Substitutions in a nanobody against a Paenibacillus DUF6794 protein

The starting design is a 119-residue nanobody that has no reliably predicted way of sitting on its target, a DUF6794 domain-containing protein from Paenibacillus. Every structure and binding outcome here comes from computation rather than experiment.

The target sequence: MVNRKRFSSVEEAADHIIANDIDQSTRDHVLQLDRGELISLHFTLGMYVRNNYEVTITDDDPMFPTHPDDVSFKVLEEIHRKLKSDLYV

The starting binder: EVQLLESGGGEVQPGGSLRLSCAASGFTISDDPMSWYRQAPGKQREWVSVILTDGSIRYAESVKGRFTISRDNAKNTLYLQMSSLRAEDTAVYYCAKWDTGGRPVSLYWGQGTLVTVKP

Here is the predicted structure of the unmutated complex.
Amino acid sequence: MVNRKRFSSVEEAADHIIANDIDQSTRDHVLQLDRGELISLHFTLGMYVRNNYEVTITDDDPMFPTHPDDVSFKVLEEIHRKLKSDLYV
Amino acid sequence: EVQLLESGGGEVQPGGSLRLSCAASGFTISDDPMSWYRQAPGKQREWVSVILTDGSIRYAESVKGRFTISRDNAKNTLYLQMSSLRAEDTAVYYCAKWDTGGRPVSLYWGQGTLVTVKP
């Protein structure tokens, strides 16, 4: 059984992945995408996130928890936002 | 060394068909997600299709019903069967390998093969 690393927030997970898990070719690819194109990563980087990390969603409803696909997509959106911001900071 | 070598591009009339091949070496194509992308002149590269390690397949909406992705694990080769081709399908087509099984997550590209659909 593989224990997945846990993050307490989407932002924490995104910071970790940017710092440790992706190379320049992956960064460059993500940077060229528009927000509407991020779904194209669902089965690649998104799958990596789902397989490797457990990410807590603040105020998640325990009766209707956020689906893992949506959790990983929130992480992808945050990665994208942070990479785009670094170009101007 | 990971290498991806696309072939099968060329000129075709509207409504025609082409089959693209991507010969892979340095890894086993069934071990990673494999994708096709394309880049039309003056446009950003766009995703076309993916085949996952479990054999699950997805397509961009613009190519559904016209393009078929497949792989031949014995030949270590990825394919894209294109049919009902339109002028807007004109692009350089790239085979891509996602390495999602380790760190870093990496994206490897082939050299590309040009598909031209004459007006």
């Amino acid at each position: 059984m593989v224990n997945r690393k846990r993050f307490s927030s989407v932002e924490e997970a995104a910071d970790h992945i940017i710092a440790n898990d992706i190379d320049q070719s992956t960064r460059d690819h993500v940077l060229q995408l528009d927000r509407g194109e991020l779904i194209s990563l669902h089965f690649t980087l998104g799958m990596y996130v789902r397989n490797n990390y457990e990410v807590t969603i603040t105020d998640d409803d325990p009766m209707f928890p956020t689906h893992p696909d949506d959790v990983s997509f929130k992480v992808l959106e945050e990665i994208h936002r942070k990479l785009k911001s670094d170009l101007y900071v | 060394e990971v290498q991806l070598l696309e072939s099968g591009g060329g000129e075709v009339q509207p409504g025609g068909s082409l089959r693209l091949s991507c010969a892979a070496s340095g890894f086993t194509i069934s071990d990673d997600p494999m994708s096709w992308y394309r880049q039309a002149p003056g446009k950003q590269r766009e995703w076309v299709s993916v085949i996952l390690t479990d054999g699950s397949i997805r397509y961009a909406e613009s190519v559904k019903g016209r393009f078929t992705i497949s792989r031949d694990n014995a030949k270590n080769t990825l394919y894209l069967q294109m049919s009902s081709l339109r002028a807007e399908d004109t692009a350089v087509y790239y085979c891509a390998k996602w390495d999602t099984g380790g760190r870093p997550v990496s994206l490897y590209w082939g050299q590309g093969t040009l598909v031209t659909v004459k007006p």

Residues are numbered sequentially along each chain, not by an antibody scheme.

Suppose R103->N were present in the binder's CDR3 loop. Would this make a poorer binder? Yes, it is predicted to be poorer, and the starting design remains the current lead. A long, positive side chain becomes a short, neutral amide, but neither design settles convincingly on the target, so contacts cannot explain the loss.

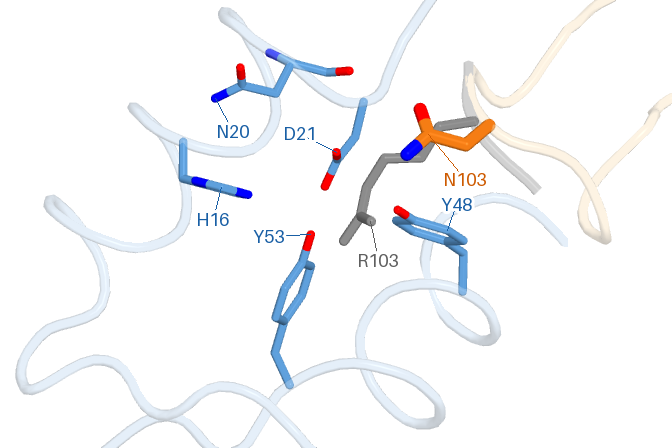
R103->N, with the old side chain in gray, the new one in orange, and target residues H16, N20, D21, Y48 and Y53 in blue. In every panel, a dashed line is a polar contact in that particular model; a bond that most other predictions lack is treated as absent in the text.

Which direction does predicted binding move with L52->F in the binder's CDR2? Downward, so leucine stays. Phenylalanine is also hydrophobic but is bulkier and more rigid. Without a dependable placement for either design, the cause remains open.

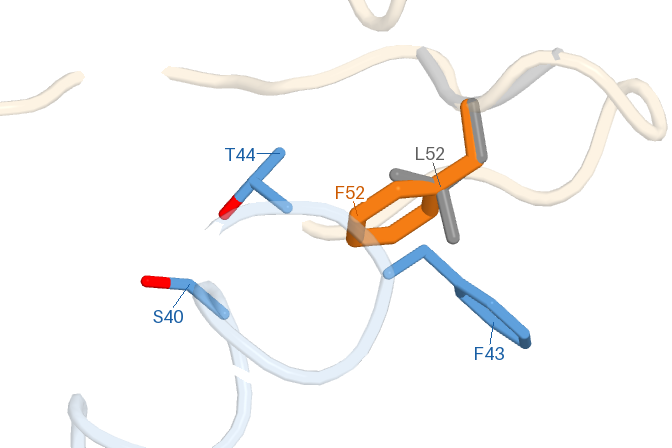
L52->F near target S40, F43 and T44, with the old binder laid onto the new pose.

Is T100->I in CDR3 likely to make the binder stickier toward the target? Yes, it is predicted to be stickier, and this design becomes the current lead. The binder now has a well-defined position, with its I100 resting against target T44, M47 and Y48. Isoleucine keeps threonine's branched shape while trading the hydroxyl for more hydrocarbon, which probably suits the methionine and aromatic ring on this patch.

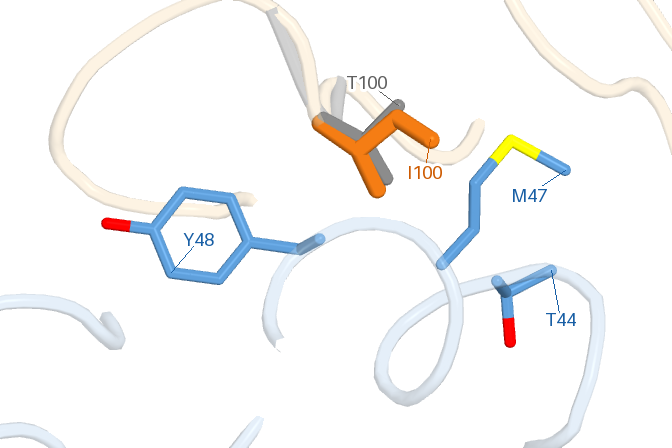
T100->I beside target T44, M47 and Y48.

Does S106->P in CDR3 make the binder–target association less stable? Yes, the modelled association becomes far less stable, and the substitution is dropped. Binder S106 forms a hydrogen bond to target D23, whereas the proline design cannot be placed with confidence. Proline has no hydroxyl or backbone NH, and its ring may force this stretch of loop into an unsuitable shape.

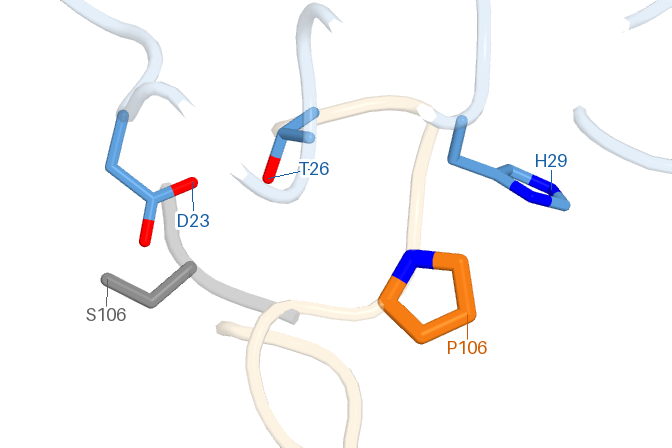
S106->P laid onto the earlier design's pose, near target D23, T26 and H29.

Is the variant with W98->L in CDR3 going to bind the target worse? Yes, far worse by prediction, so tryptophan stays. Binder W98 spans target T26, H29, L41 and T44, and with leucine there the binder has no clear seat. The broad indole ring seems to cover a surface that the smaller side chain cannot.

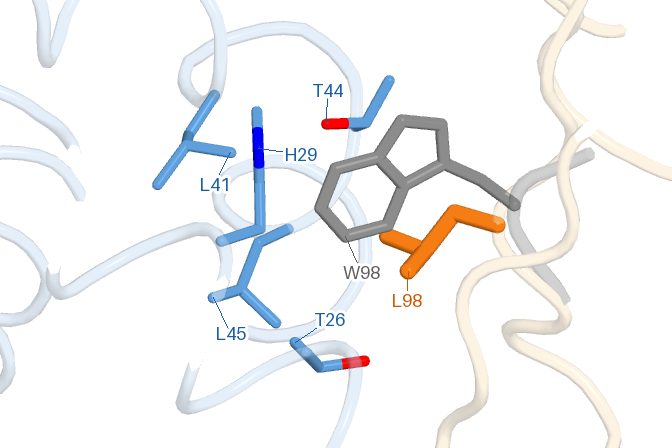
W98->L among target T26, H29, L41, T44 and L45.

If the variant with V105->R in CDR3 were made, would it lose grip on the target? Yes, its grip is expected to loosen greatly, and the current lead stands. Binder V105 makes backbone-to-backbone hydrogen bonds with target D21 and D23, bonds through its backbone to T26, and leans on L45 and Y48. With arginine the placement becomes uncertain, plausibly because a long, charged group fits this hydrophobic spot badly.

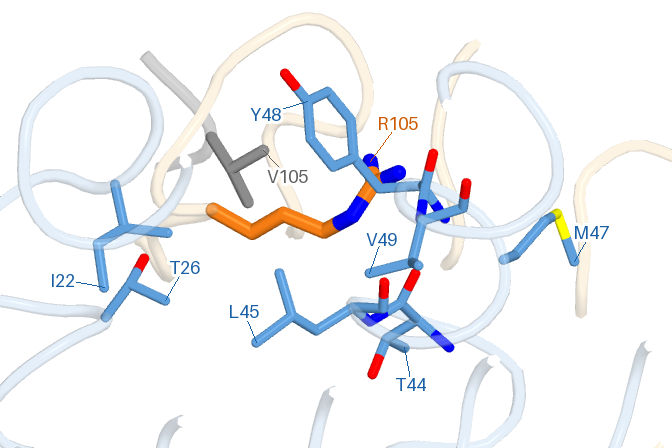
V105->R laid onto the earlier design's pose, near target I22, T26, L45 and Y48.

Suppose L52->Y were present in the binder's CDR2. Would binding be poorer? Yes, it is computed to be poorer, and leucine is kept. Binder L52 lies against target F43 and M47, while the tyrosine design has no trustworthy arrangement. Both phenylalanine and tyrosine fall short here, which suggests that the ring's bulk or shape is the difficulty, more than the hydroxyl.

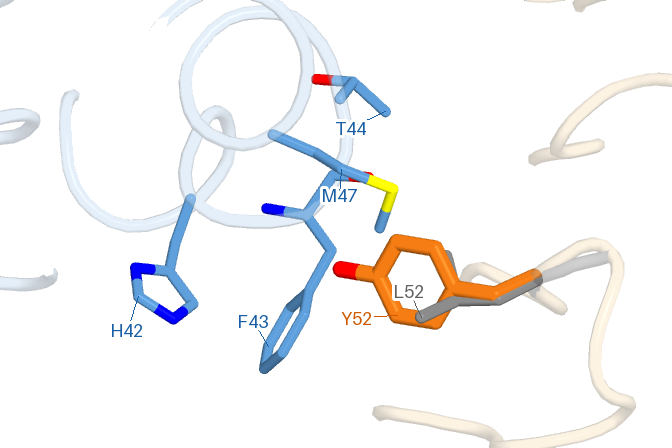
L52->Y laid onto the earlier design's pose, near target H42, F43, T44 and M47.

Which direction does modelled binding move with L107->H in the binder's CDR3? Downward, leaving the current lead unchanged. Binder L107 touches target H29, and its backbone forms hydrogen bonds to S25 and T26. Histidine keeps the H29 contact but loses those bonds, and binder Q44 loses its bond to the backbone of target Q32. The more polar ring may shift how the binder sits along this edge.

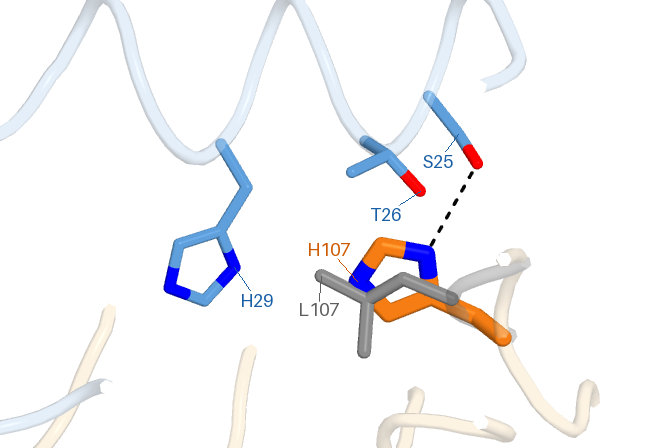
L107->H beside target S25, T26 and H29.

Is R58->H in CDR2 likely to make the binder stickier? Yes, the prediction is for a stickier binder, and H58 joins I100 in the current lead. Both arginine and histidine rest on target F43, so the contacts alone do not explain the gain. A compact, mostly neutral ring may be a better neighbor for phenylalanine than a flexible, charged chain.

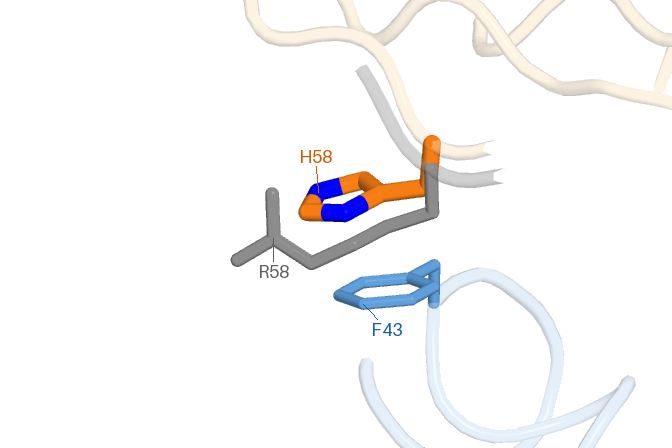
R58->H next to target F43.

Does V105->S in CDR3 make the binder's association with the target less stable? Yes, predicted stability falls sharply, and valine stays. Valine pairs its backbone with target D21 and D23 while nestling against L45 and Y48, but the serine design finds no convincing position. Serine could in principle make the same backbone bonds, so the nonpolar side chain probably helps hold them in place.

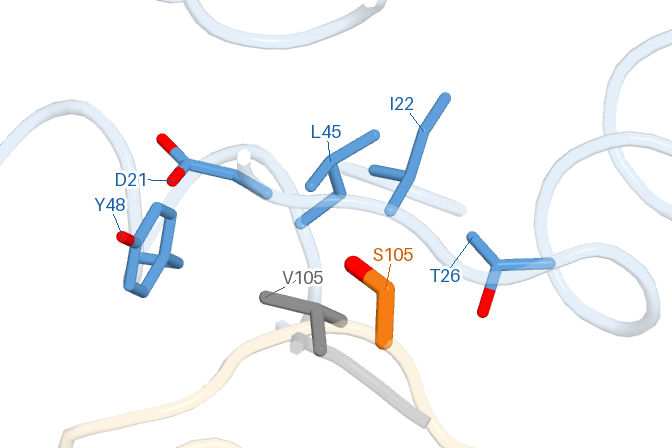
V105->S among target D21, I22, T26, L45 and Y48.

Is the variant with S106->N in CDR3 going to bind the target worse? No, it is predicted to bind better, and it becomes the current lead. Serine's hydrogen bond to target D23 gives way to a packing contact, while the backbone of binder L107 gains a bond to D23. Binder P104 shifts from target D23 to D21, binder R103 stops packing against target Y48, and binder V105 loses its backbone bond to target T26. The loop appears to settle differently, though no single contact clearly accounts for the benefit.

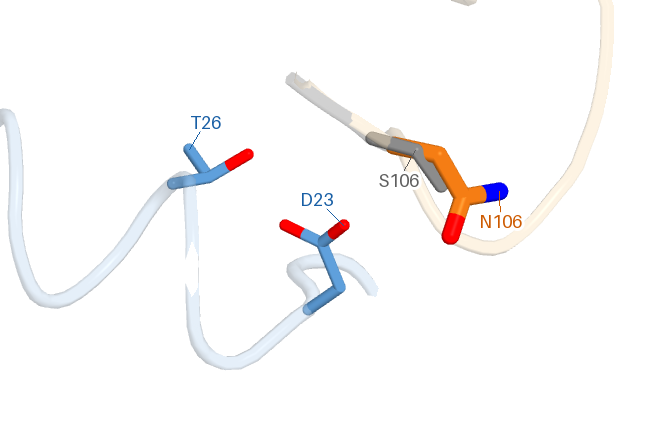
S106->N beside target D23 and T26.

If the variant with I100->T were made, restoring the binder's original residue, would it lose grip on the target? Yes, its computed grip loosens greatly, so isoleucine is retained. Binder I100 sits against target M47 and Y48, and with threonine the binder again lacks a reliable position. Hydrophobic contact here seems to matter even with H58 and N106 present in the binder.

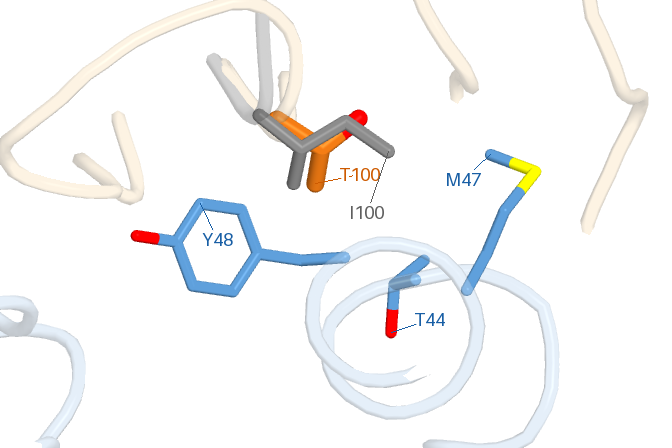
I100->T beside target T44, M47 and Y48.

Suppose P104->R were present in CDR3. Would this nanobody become a poorer binder? No, it is modelled as a better one, and it takes over as the current lead. Proline rests on target D21 and I22, whereas arginine only grazes N20, D21, I22, D23 and Y48. Binder L52 gains contact with target M47, and binder V105 with target T26. Binder R103 gains a backbone hydrogen bond to target Y48 but gives up its salt bridge with D21 and its side-chain bonds to Y48 and Y53. The gain may come from a freer loop or from positive charge near the target's aspartates, but the contacts do not settle it.

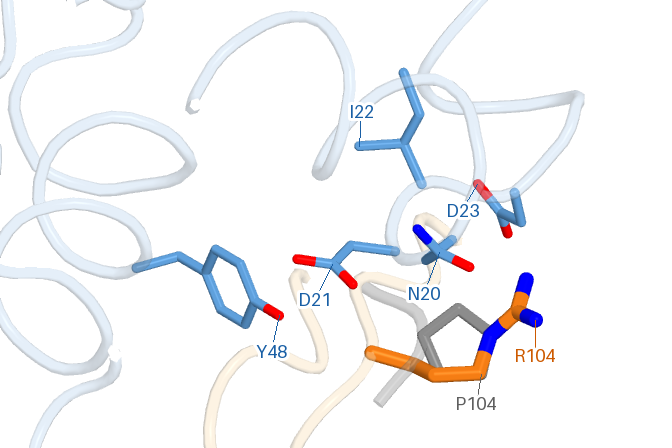
P104->R near target N20, D21, I22, D23 and Y48.

Which direction does predicted binding move with L107->I in the binder's CDR3? Steeply downward, so leucine stays. Isoleucine still touches target T26 and H29 and keeps the backbone bond to S25, but loses the backbone bond to D23 and the packing against S25. Binder W98 trades target T26 for L45, and binder V105 regains a backbone bond to target T26. The two side chains are isomers, so shape is the likely cause: branching nearer the backbone may disturb its alignment with the target.

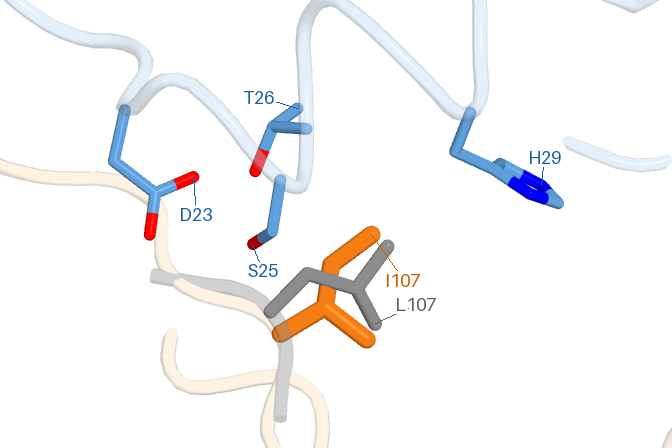
L107->I beside target D23, S25, T26 and H29.

Is W98->F in CDR3 likely to make the binder stickier toward the target? No, it is expected to be less sticky, and the current lead holds. Tryptophan reaches target T26, H29, L41 and T44, while phenylalanine reaches only T44. Taken with the leucine design, this suggests that an aromatic ring helps but that the site favors the full breadth of the indole.

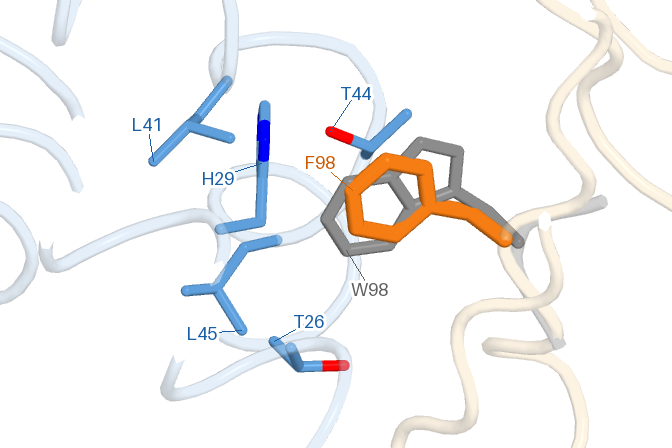
W98->F among target T26, H29, L41, T44 and L45.

Does I100->L in CDR3 make the binder–target association less stable? No, computed stability is about the same, and the current lead keeps isoleucine. Leucine still meets target T44 and Y48, but both it and binder L52 lose touch with target M47. Meanwhile binder R103 gains a hydrogen bond to target N52, and binder R104 settles against target D21. These changes may offset one another, and the position appears to accept either hydrophobic isomer.

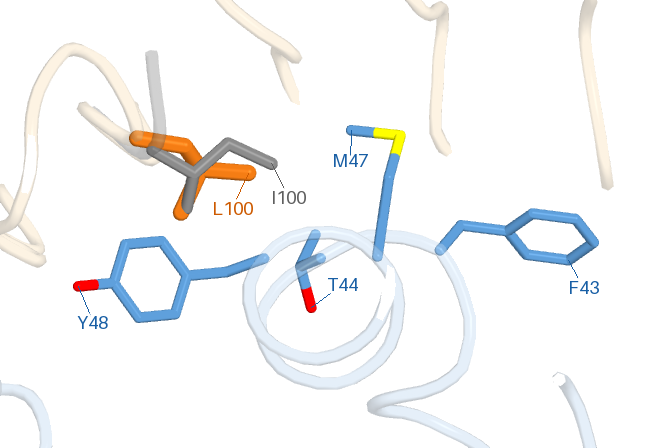
I100->L near target F43, T44, M47 and Y48.

The best design overall carries R58->H, T100->I, P104->R and S106->N. It is predicted to bind far better than the starting design, with a confidently modelled interface.

Its sequence: EVQLLESGGGEVQPGGSLRLSCAASGFTISDDPMSWYRQAPGKQREWVSVILTDGSIHYAESVKGRFTISRDNAKNTLYLQMSSLRAEDTAVYYCAKWDIGGRRVNLYWGQGTLVTVKP

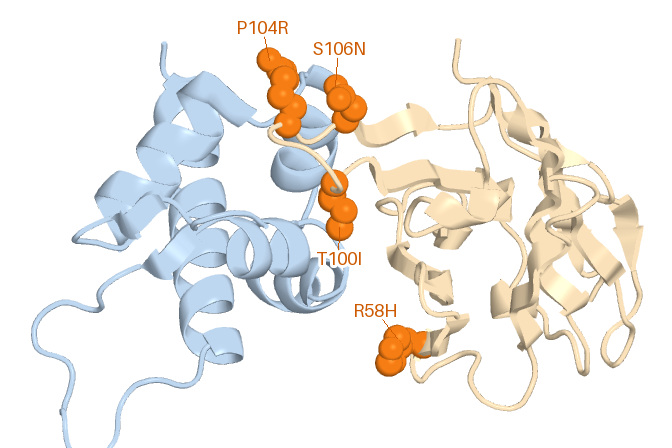
The whole final complex, with the target in pale blue, the binder in pale orange and the side chains that differ from the start as orange spheres.

For this target, the predictions favor a binder whose CDR3 combines hydrophobic packing with backbone hydrogen bonds. They favor tryptophan at binder position 98 to span target T26, H29, L41 and T44, and isoleucine or leucine at binder position 100 against target T44 and Y48. Binder V105 and L107 supply nonpolar side chains while their backbones bond along target D21, D23 and S25. Beside them, arginine at 104 and asparagine at 106 are preferred, perhaps for their effect on the loop.

Outside CDR3, the predictions favor binder L52 and H58 around target F43. The binder's framework residues Y37, Q44, R45, W47 and W109 also meet the target, though no substitution tests them. The changes to avoid in the binder, by the same predictions, are phenylalanine or tyrosine at 52, a smaller side chain at 98, threonine at 100, serine or arginine at 105, proline at 106, and histidine or isoleucine at 107. Asparagine at 103 is also disfavored, at least in the starting design.